# Side-chain swaps in a nanobody against a PROP1-like PPR domain-containing protein

The target was a PROP1-like PPR domain-containing protein from fabids: MAMASSANKKKPKNNQTPESQFSCNLNFYSKSKDLHSAISLYDTALSQSTRLNQHHFNTLLYLCSISLNDPSTKDLSLRYGFRVFDHMVSNGIKTQ

The starting nanobody, numbered sequentially along its chain, was: DVQLQASGGGSVQAGGSLRLSCVASQNFWRTYAAGWYRQVPGSQRERVALIFTGYTQYAGSVEGRFTISRDNAKNSIYLQMNNLKPEDSAVYYCRAGPLDLYWGQGTQVTVSS

This is the structural model for those sequences.
């Protein structure tokens, strides 16, 4: 009984790639305003040398910007807002 | 789809002032962060000043002398540079996020002693 119900509840995400899963988790944390989880996800991606795209940077910057309103996350939001922006600049140089 | 154009560089004597401008083509109100960077030939690009939602951060070498600001009505980011020193000579670049795809064009600042 428990095996069948467990398998059924986890079925919707079996086809996601790692990159797709990162984007999904990041978007979820952004919508739920979960700065700590988003930062943990970001730091893990850094430790694995995962390349981030423009959408990832924009989402992280957005989440940091809205998390400034909560005193409990303000300090972290400023640190990571600047850090993420620096990373975006250093990572994505595009010519014409 | 925001494109950035940096301008306002020039030659000044030490102790002088310059104001750099970085003008975005459109949709500037969508950015949360912007920055000025500089590069001397043969060196890595150095972060000079950042603004994130109104909070600012400066390189130690320019703190107290440089001020970054933004004017959304003019789609612009500025760098006011006071008490300039010869070591401030560089090509200055701007960047903004989360929207832009390209570096702003650089503008040369030359400070003679």

All structures and binding effects described here were computed, not measured.

## Round 1: Y55F, L101F and Y102Q

Swapping Y55F in CDR2 together with L101F and Y102Q in CDR3 left predicted binding about the same, and the starting design remained the incumbent. Binder F55 still lay against target K74 and L78 but no longer against L68. Binder Q102 gave up the tyrosine's contact with target K94, and neither side chain at 101 engaged the target steadily.

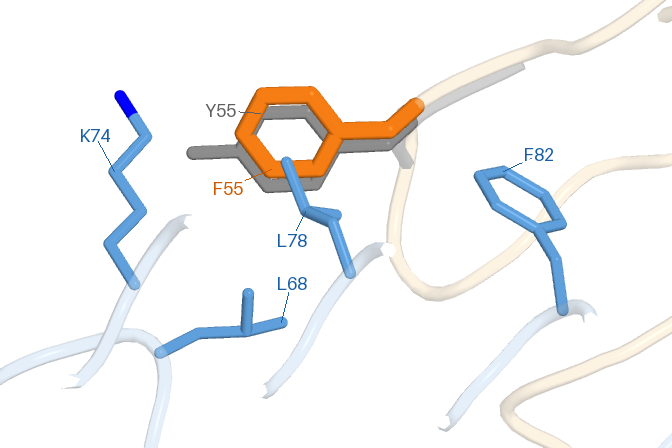
Y55F beside target L68, K74, L78 and F82, with the old side chain in gray, the new in orange and target residues in blue. Throughout, dashed lines are the polar contacts of just the one model drawn; the text goes by what most predictions agree on, which may be fewer bonds.

## Round 2: Y32L and L99N

With Y32L in CDR1 and L99N in CDR3, predicted binding was stronger, and this variant became the incumbent. Binder L32 covered the same target residues as the tyrosine, L61, Y62 and S65, so an aromatic ring appeared unnecessary there. Binder N99 grazed target Q54 and N58, where leucine had grazed only N58. These similar contacts did not reveal which swap helped.

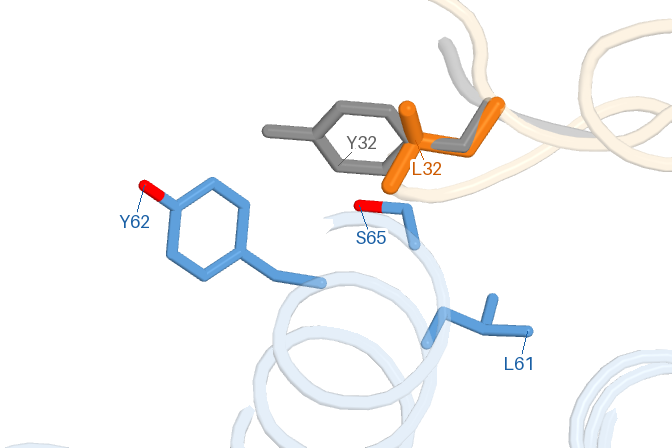
Y32L with target L61, Y62 and S65.

## Round 3: F52V and Y55W

The CDR2 swaps F52V and Y55W were strongly disfavored by the calculation, which found no reliable binding arrangement. In the incumbent, binder F52 rested on target C64, S65, L78, G81 and F82, while binder Y55 lay along K74, L78 and F82 and hydrogen-bonded to K74. Valine may have underfilled the first site, or tryptophan crowded the second.

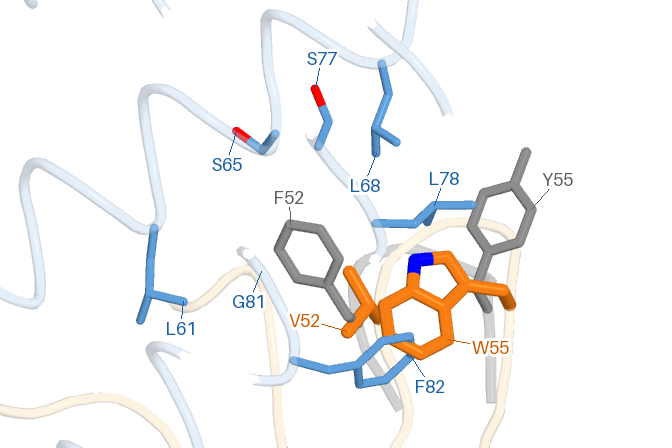
F52V and Y55W laid onto the earlier pose, near target L61, S65, L68, L78, G81 and F82.

## Round 4: L32A

L32A in CDR1 was expected to reduce affinity and was discarded. Binder A32 only brushed target S65 and no longer reached L61 or Y62. A methyl group was probably too short to bury the surface that leucine had covered.

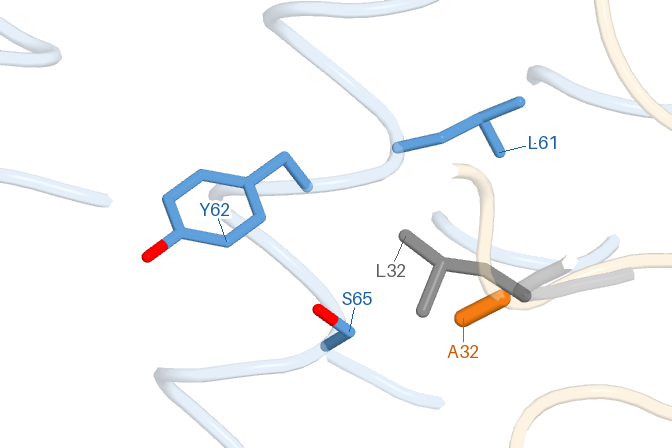
L32A with target L61, Y62 and S65.

## Round 5: L32D and A33M

The CDR1 pair L32D and A33M was inferior to the incumbent by the score. Binder D32 made no lasting contact, consistent with the cost of placing a charge on a largely nonpolar patch. Binder M33 reached beyond target F85 to L61 and G81. Elsewhere, binder P98 met target L61 and binder T53 left S65. The methionine's broader reach did not rescue the pair.

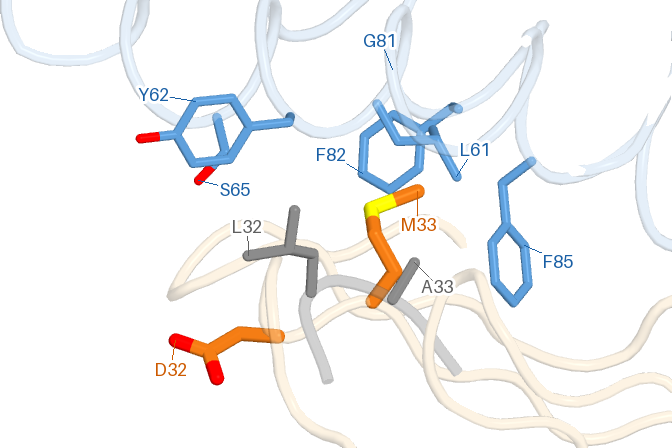
L32D and A33M among target L61, Y62, S65, G81, F82 and F85.

## Round 6: T56D

Predicted binding was much weaker after T56D in CDR2. The threonine had only skimmed target F82, and the aspartate held no steady contact, yet the pose shifted. Binder Y37 and R95 gained target F85, while binder L32 lost L61 and Y62 and binder T53 lost S65. The local contacts did not explain so large an effect, although the new charge may have disturbed the loop.

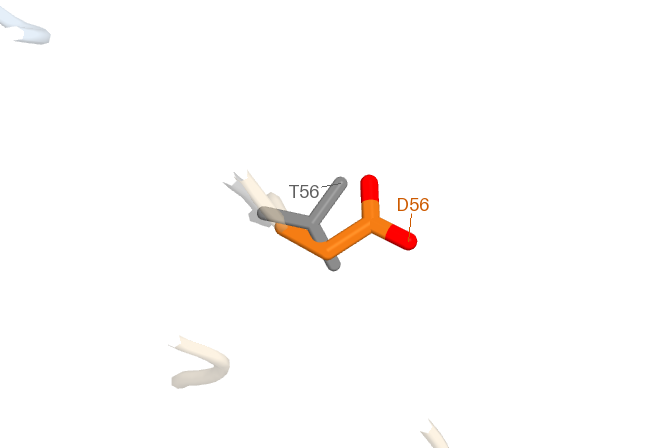
T56D with the old binder laid onto the new pose and no target residue close enough to draw.

## Round 7: A33Y

The calculation heavily disfavored A33Y in CDR1. Binder Y33 kept target F85, added L61 and G81, and hydrogen-bonded to the L61 backbone; binder P98 also reached L61. However, binder L32 lost target L61 and Y62, and binder F52 lost C64. The large ring seemed to make its contacts at its neighbors' expense.

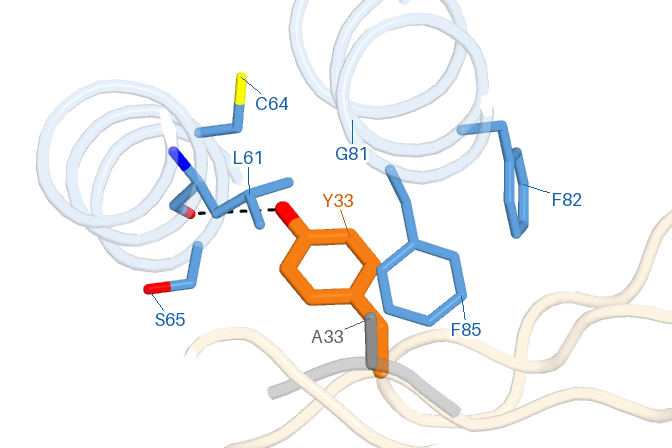
A33Y among target L61, C64, S65, G81, F82 and F85.

## Round 8: G35I, Y55F and P98L

Combining G35I, Y55F and P98L, one in each CDR, gave a design far inferior by the score, with no dependable pose. Binder G35 had lain just within reach of target F85, Y55 had hydrogen-bonded to K74, and P98 had rested on N58. Since Y55F had been tolerated in round 1, albeit in another background, crowding by isoleucine or loss of proline's rigidity seemed likelier causes.

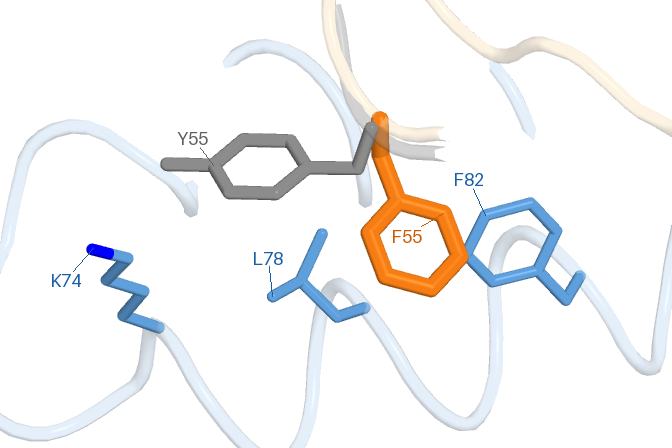
Y55F laid onto the earlier pose beside target K74, L78 and F82.

## Round 9: F52D and Y102N

F52D in CDR2 with Y102N in CDR3 was expected to reduce affinity sharply, and the complex could not be modelled with confidence. Binder Y102 had merely grazed target K94 and Q96. Suspicion therefore fell on F52D, which substituted a short, charged group for the ring seated against target C64, S65, L78, G81 and F82.

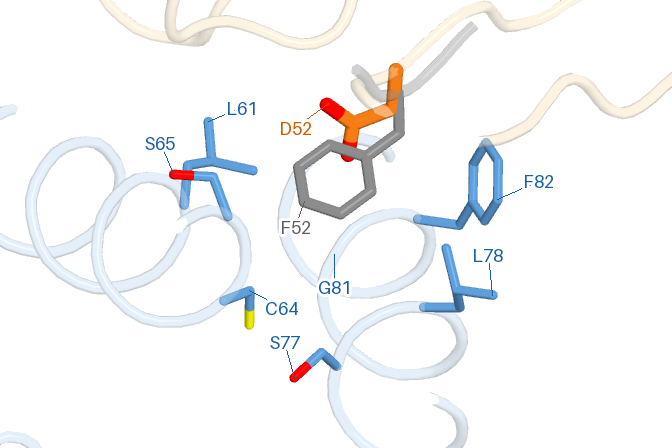
F52D laid onto the earlier pose among target C64, S65, L78, G81 and F82.

## Round 10: A33S

A33S in CDR1 made predicted binding much weaker. Serine contacted target F85 just as alanine had, so the contacts offered no explanation. Possibly its hydroxyl was buried without a partner. Taken with the methionine and tyrosine variants, this suggested a site suited to a side chain both small and nonpolar.

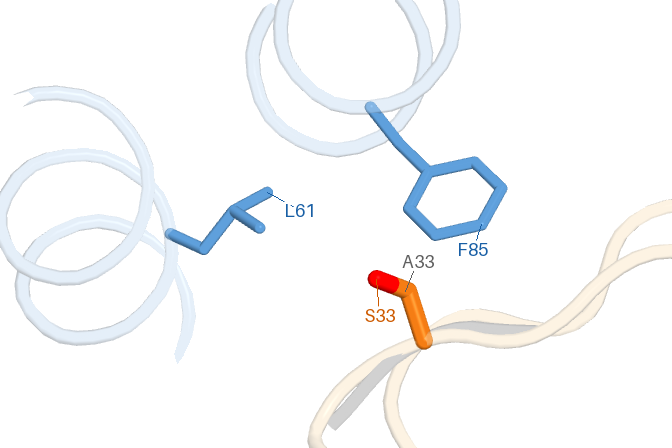
A33S beside target L61 and F85.

## Round 11: L50Y and A96Y

Introducing L50Y in CDR2 and A96Y in CDR3 was disfavored by the calculation. Binder Y50 retained leucine's partners, target F82 and F85, and binder Y96, like alanine, only skirted F85 and M88. Binder L101 gained target G92. The added bulk brought neither position a new partner, but the contacts left the decline unexplained.

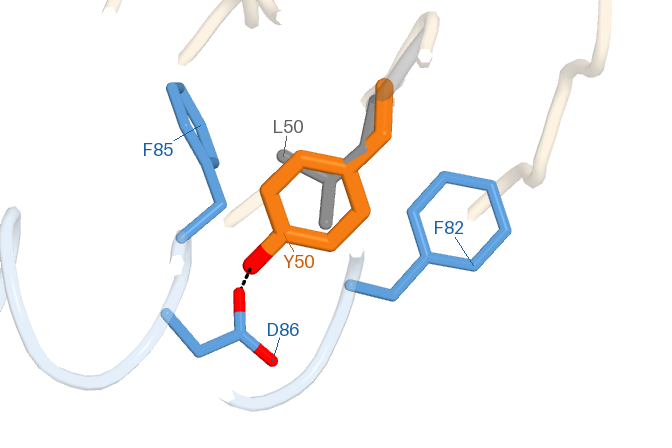
L50Y beside target F82, F85 and D86.

## Round 12: Y55L and L101Q

The variant carrying Y55L in CDR2 and L101Q in CDR3 was far inferior by the score and lacked a trustworthy pose. Binder L101 had made no steady contact, which pointed toward position 55. Leucine there could offer neither a hydrogen bond to target K74 nor a flat ring against L78 and F82.

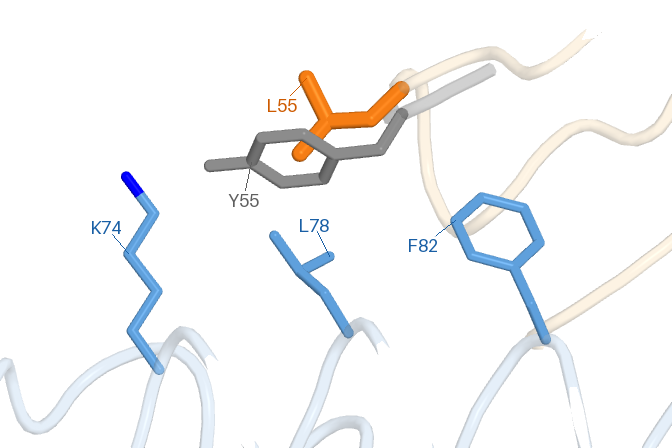
Y55L laid onto the earlier pose beside target K74, L78 and F82.

## Round 13: R95V

R95V, at the base of CDR3, was expected to enhance affinity and was carried into a new incumbent. Arginine had contacted target V89, whereas valine met both F85 and V89. Binder R45, P98 and L101 gained target I93, L61 and M88, respectively, although binder R47 lost its salt bridge to D86 and binder T53 left S65. Replacing a long, charged side chain with a compact hydrophobic one plausibly let the nonpolar surfaces settle together.

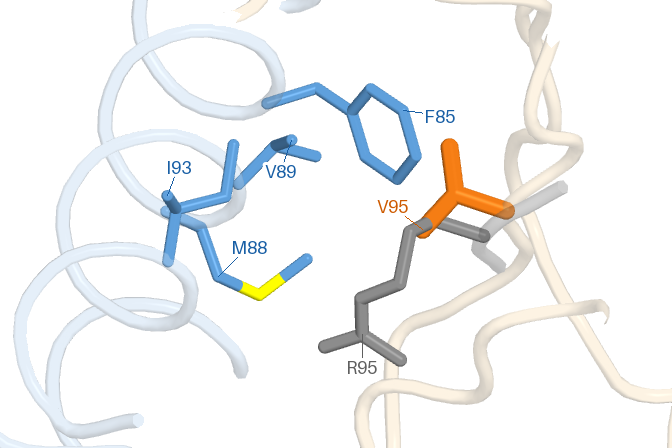
R95V with target F85, M88, V89 and I93.

## Round 14: F52V, Y55L and V95F

Predicted binding became far weaker with F52V and Y55L in CDR2 and V95F in CDR3, and no credible pose emerged. The swaps removed the binder's rings from the target surface around G81, F82 and L78, and enlarged the side chain facing target F85 and V89. The loss echoed rounds 3 and 12, so V95F could not be judged separately.

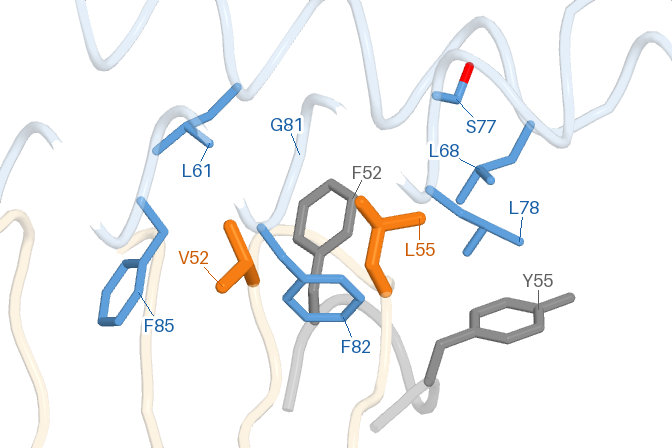
F52V and Y55L near target L61, L68, L78, G81, F82 and F85.

## Round 15: Y55V, P98T and L101R

Y55V in CDR2, joined by P98T and L101R in CDR3, was strongly disfavored by the calculation. Binder V55 kept target L78 and F82 but lost K74 and its hydrogen bond. Binder T98 only brushed target Q54 and N58, where proline had pressed against N58, L61 and M88, and binder R101 abandoned leucine's contacts with M88 and V89. The salt bridge from binder R47 to target D86 returned, apparently too little to offset the lost packing.

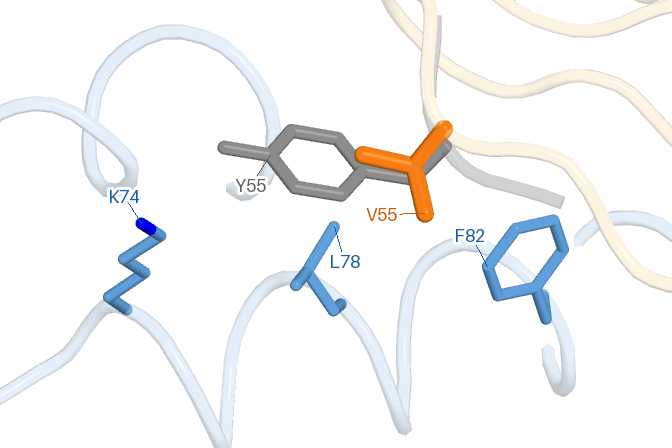
Y55V beside target K74, L78 and F82.

## Round 16: L50E and T53V

The CDR2 pair L50E and T53V was superior by the score and became the incumbent. Binder V53, nonpolar but shaped like threonine, kept target L68 and added S65. Binder E50 still lay against target F82 and F85, although near the like charge of D86. Binder Y55 gained target L68, and binder R47 bridged to D86. Better packing near L68 may have outweighed any repulsion, but neither swap was tested alone.

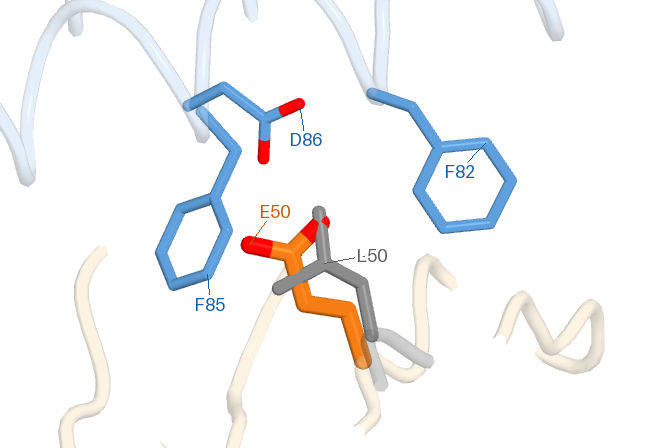
L50E beside target F82, F85 and D86.

## Round 17: G97P, P98F and D100N

The CDR3 swaps G97P, P98F and D100N gave stronger predicted binding and were retained. Binder P97 sat against target F85 and M88, which glycine had scarcely reached, and may have stiffened the loop. Binder F98 hydrogen-bonded through its backbone to target N58, which proline had only grazed in the incumbent, while binder N100 came lightly against Q54. Binder Y37 gained target I93 and binder Q57 hydrogen-bonded to D86, though binder V95 lost F85. No single swap could be credited.

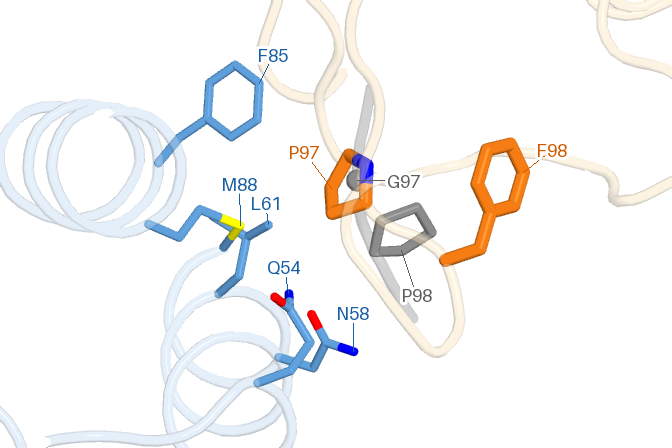
G97P and P98F with target Q54, N58, L61, F85 and M88.

## What the predictions favored

The round 17 design was the best overall, far superior to the start by the score and with a confidently modelled interface. It carried Y32L, L50E, T53V, R95V, G97P, P98F, L99N and D100N: DVQLQASGGGSVQAGGSLRLSCVASQNFWRTLAAGWYRQVPGSQRERVAEIFVGYTQYAGSVEGRFTISRDNAKNSIYLQMNNLKPEDSAVYYCVAPFNNLYWGQGTQVTVSS

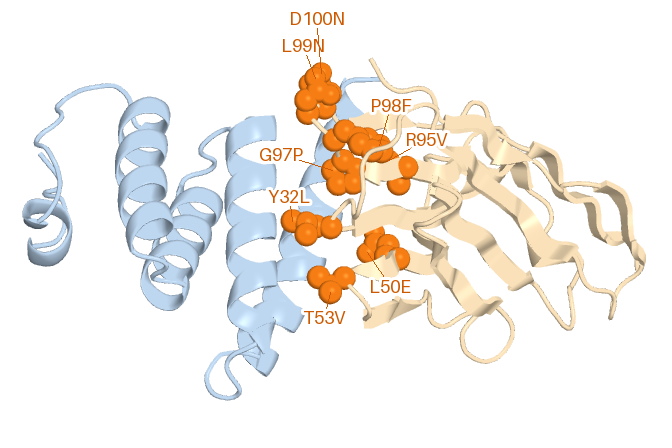
The final complex, with the target in pale blue, the binder in pale orange and side chains that differ from the start as orange spheres.

The predictions favored close, mostly nonpolar packing across the target's helices. In CDR2, this meant F52 against target L61, C64, S65, G81 and F82, and an aromatic ring at 55, with tyrosine covering L68, L78 and F82 and hydrogen-bonding to K74. In CDR1, it meant a substantial hydrophobic side chain at 32 over target L61, Y62 and S65, and alanine at 33 against F85.

Target F85, M88, V89 and I93 were best served by valine at binder position 95, supported by P97, L101 and the framework's Y37 and W103. Polar contacts from binder Q57 to target D86 and from the binder's backbone at 98 to N58 supplemented this packing. Binder E50, V53 and the swaps at 97 to 100 were supported only in combination.

The calculations argued against shortening position 32, adding bulk or polarity at 33, and placing aspartate at 56. Variants with aspartate at 32, or without a ring at 52 or 55, also fared poorly, though always alongside other swaps. New contacts were not favored when they displaced the packing already in place.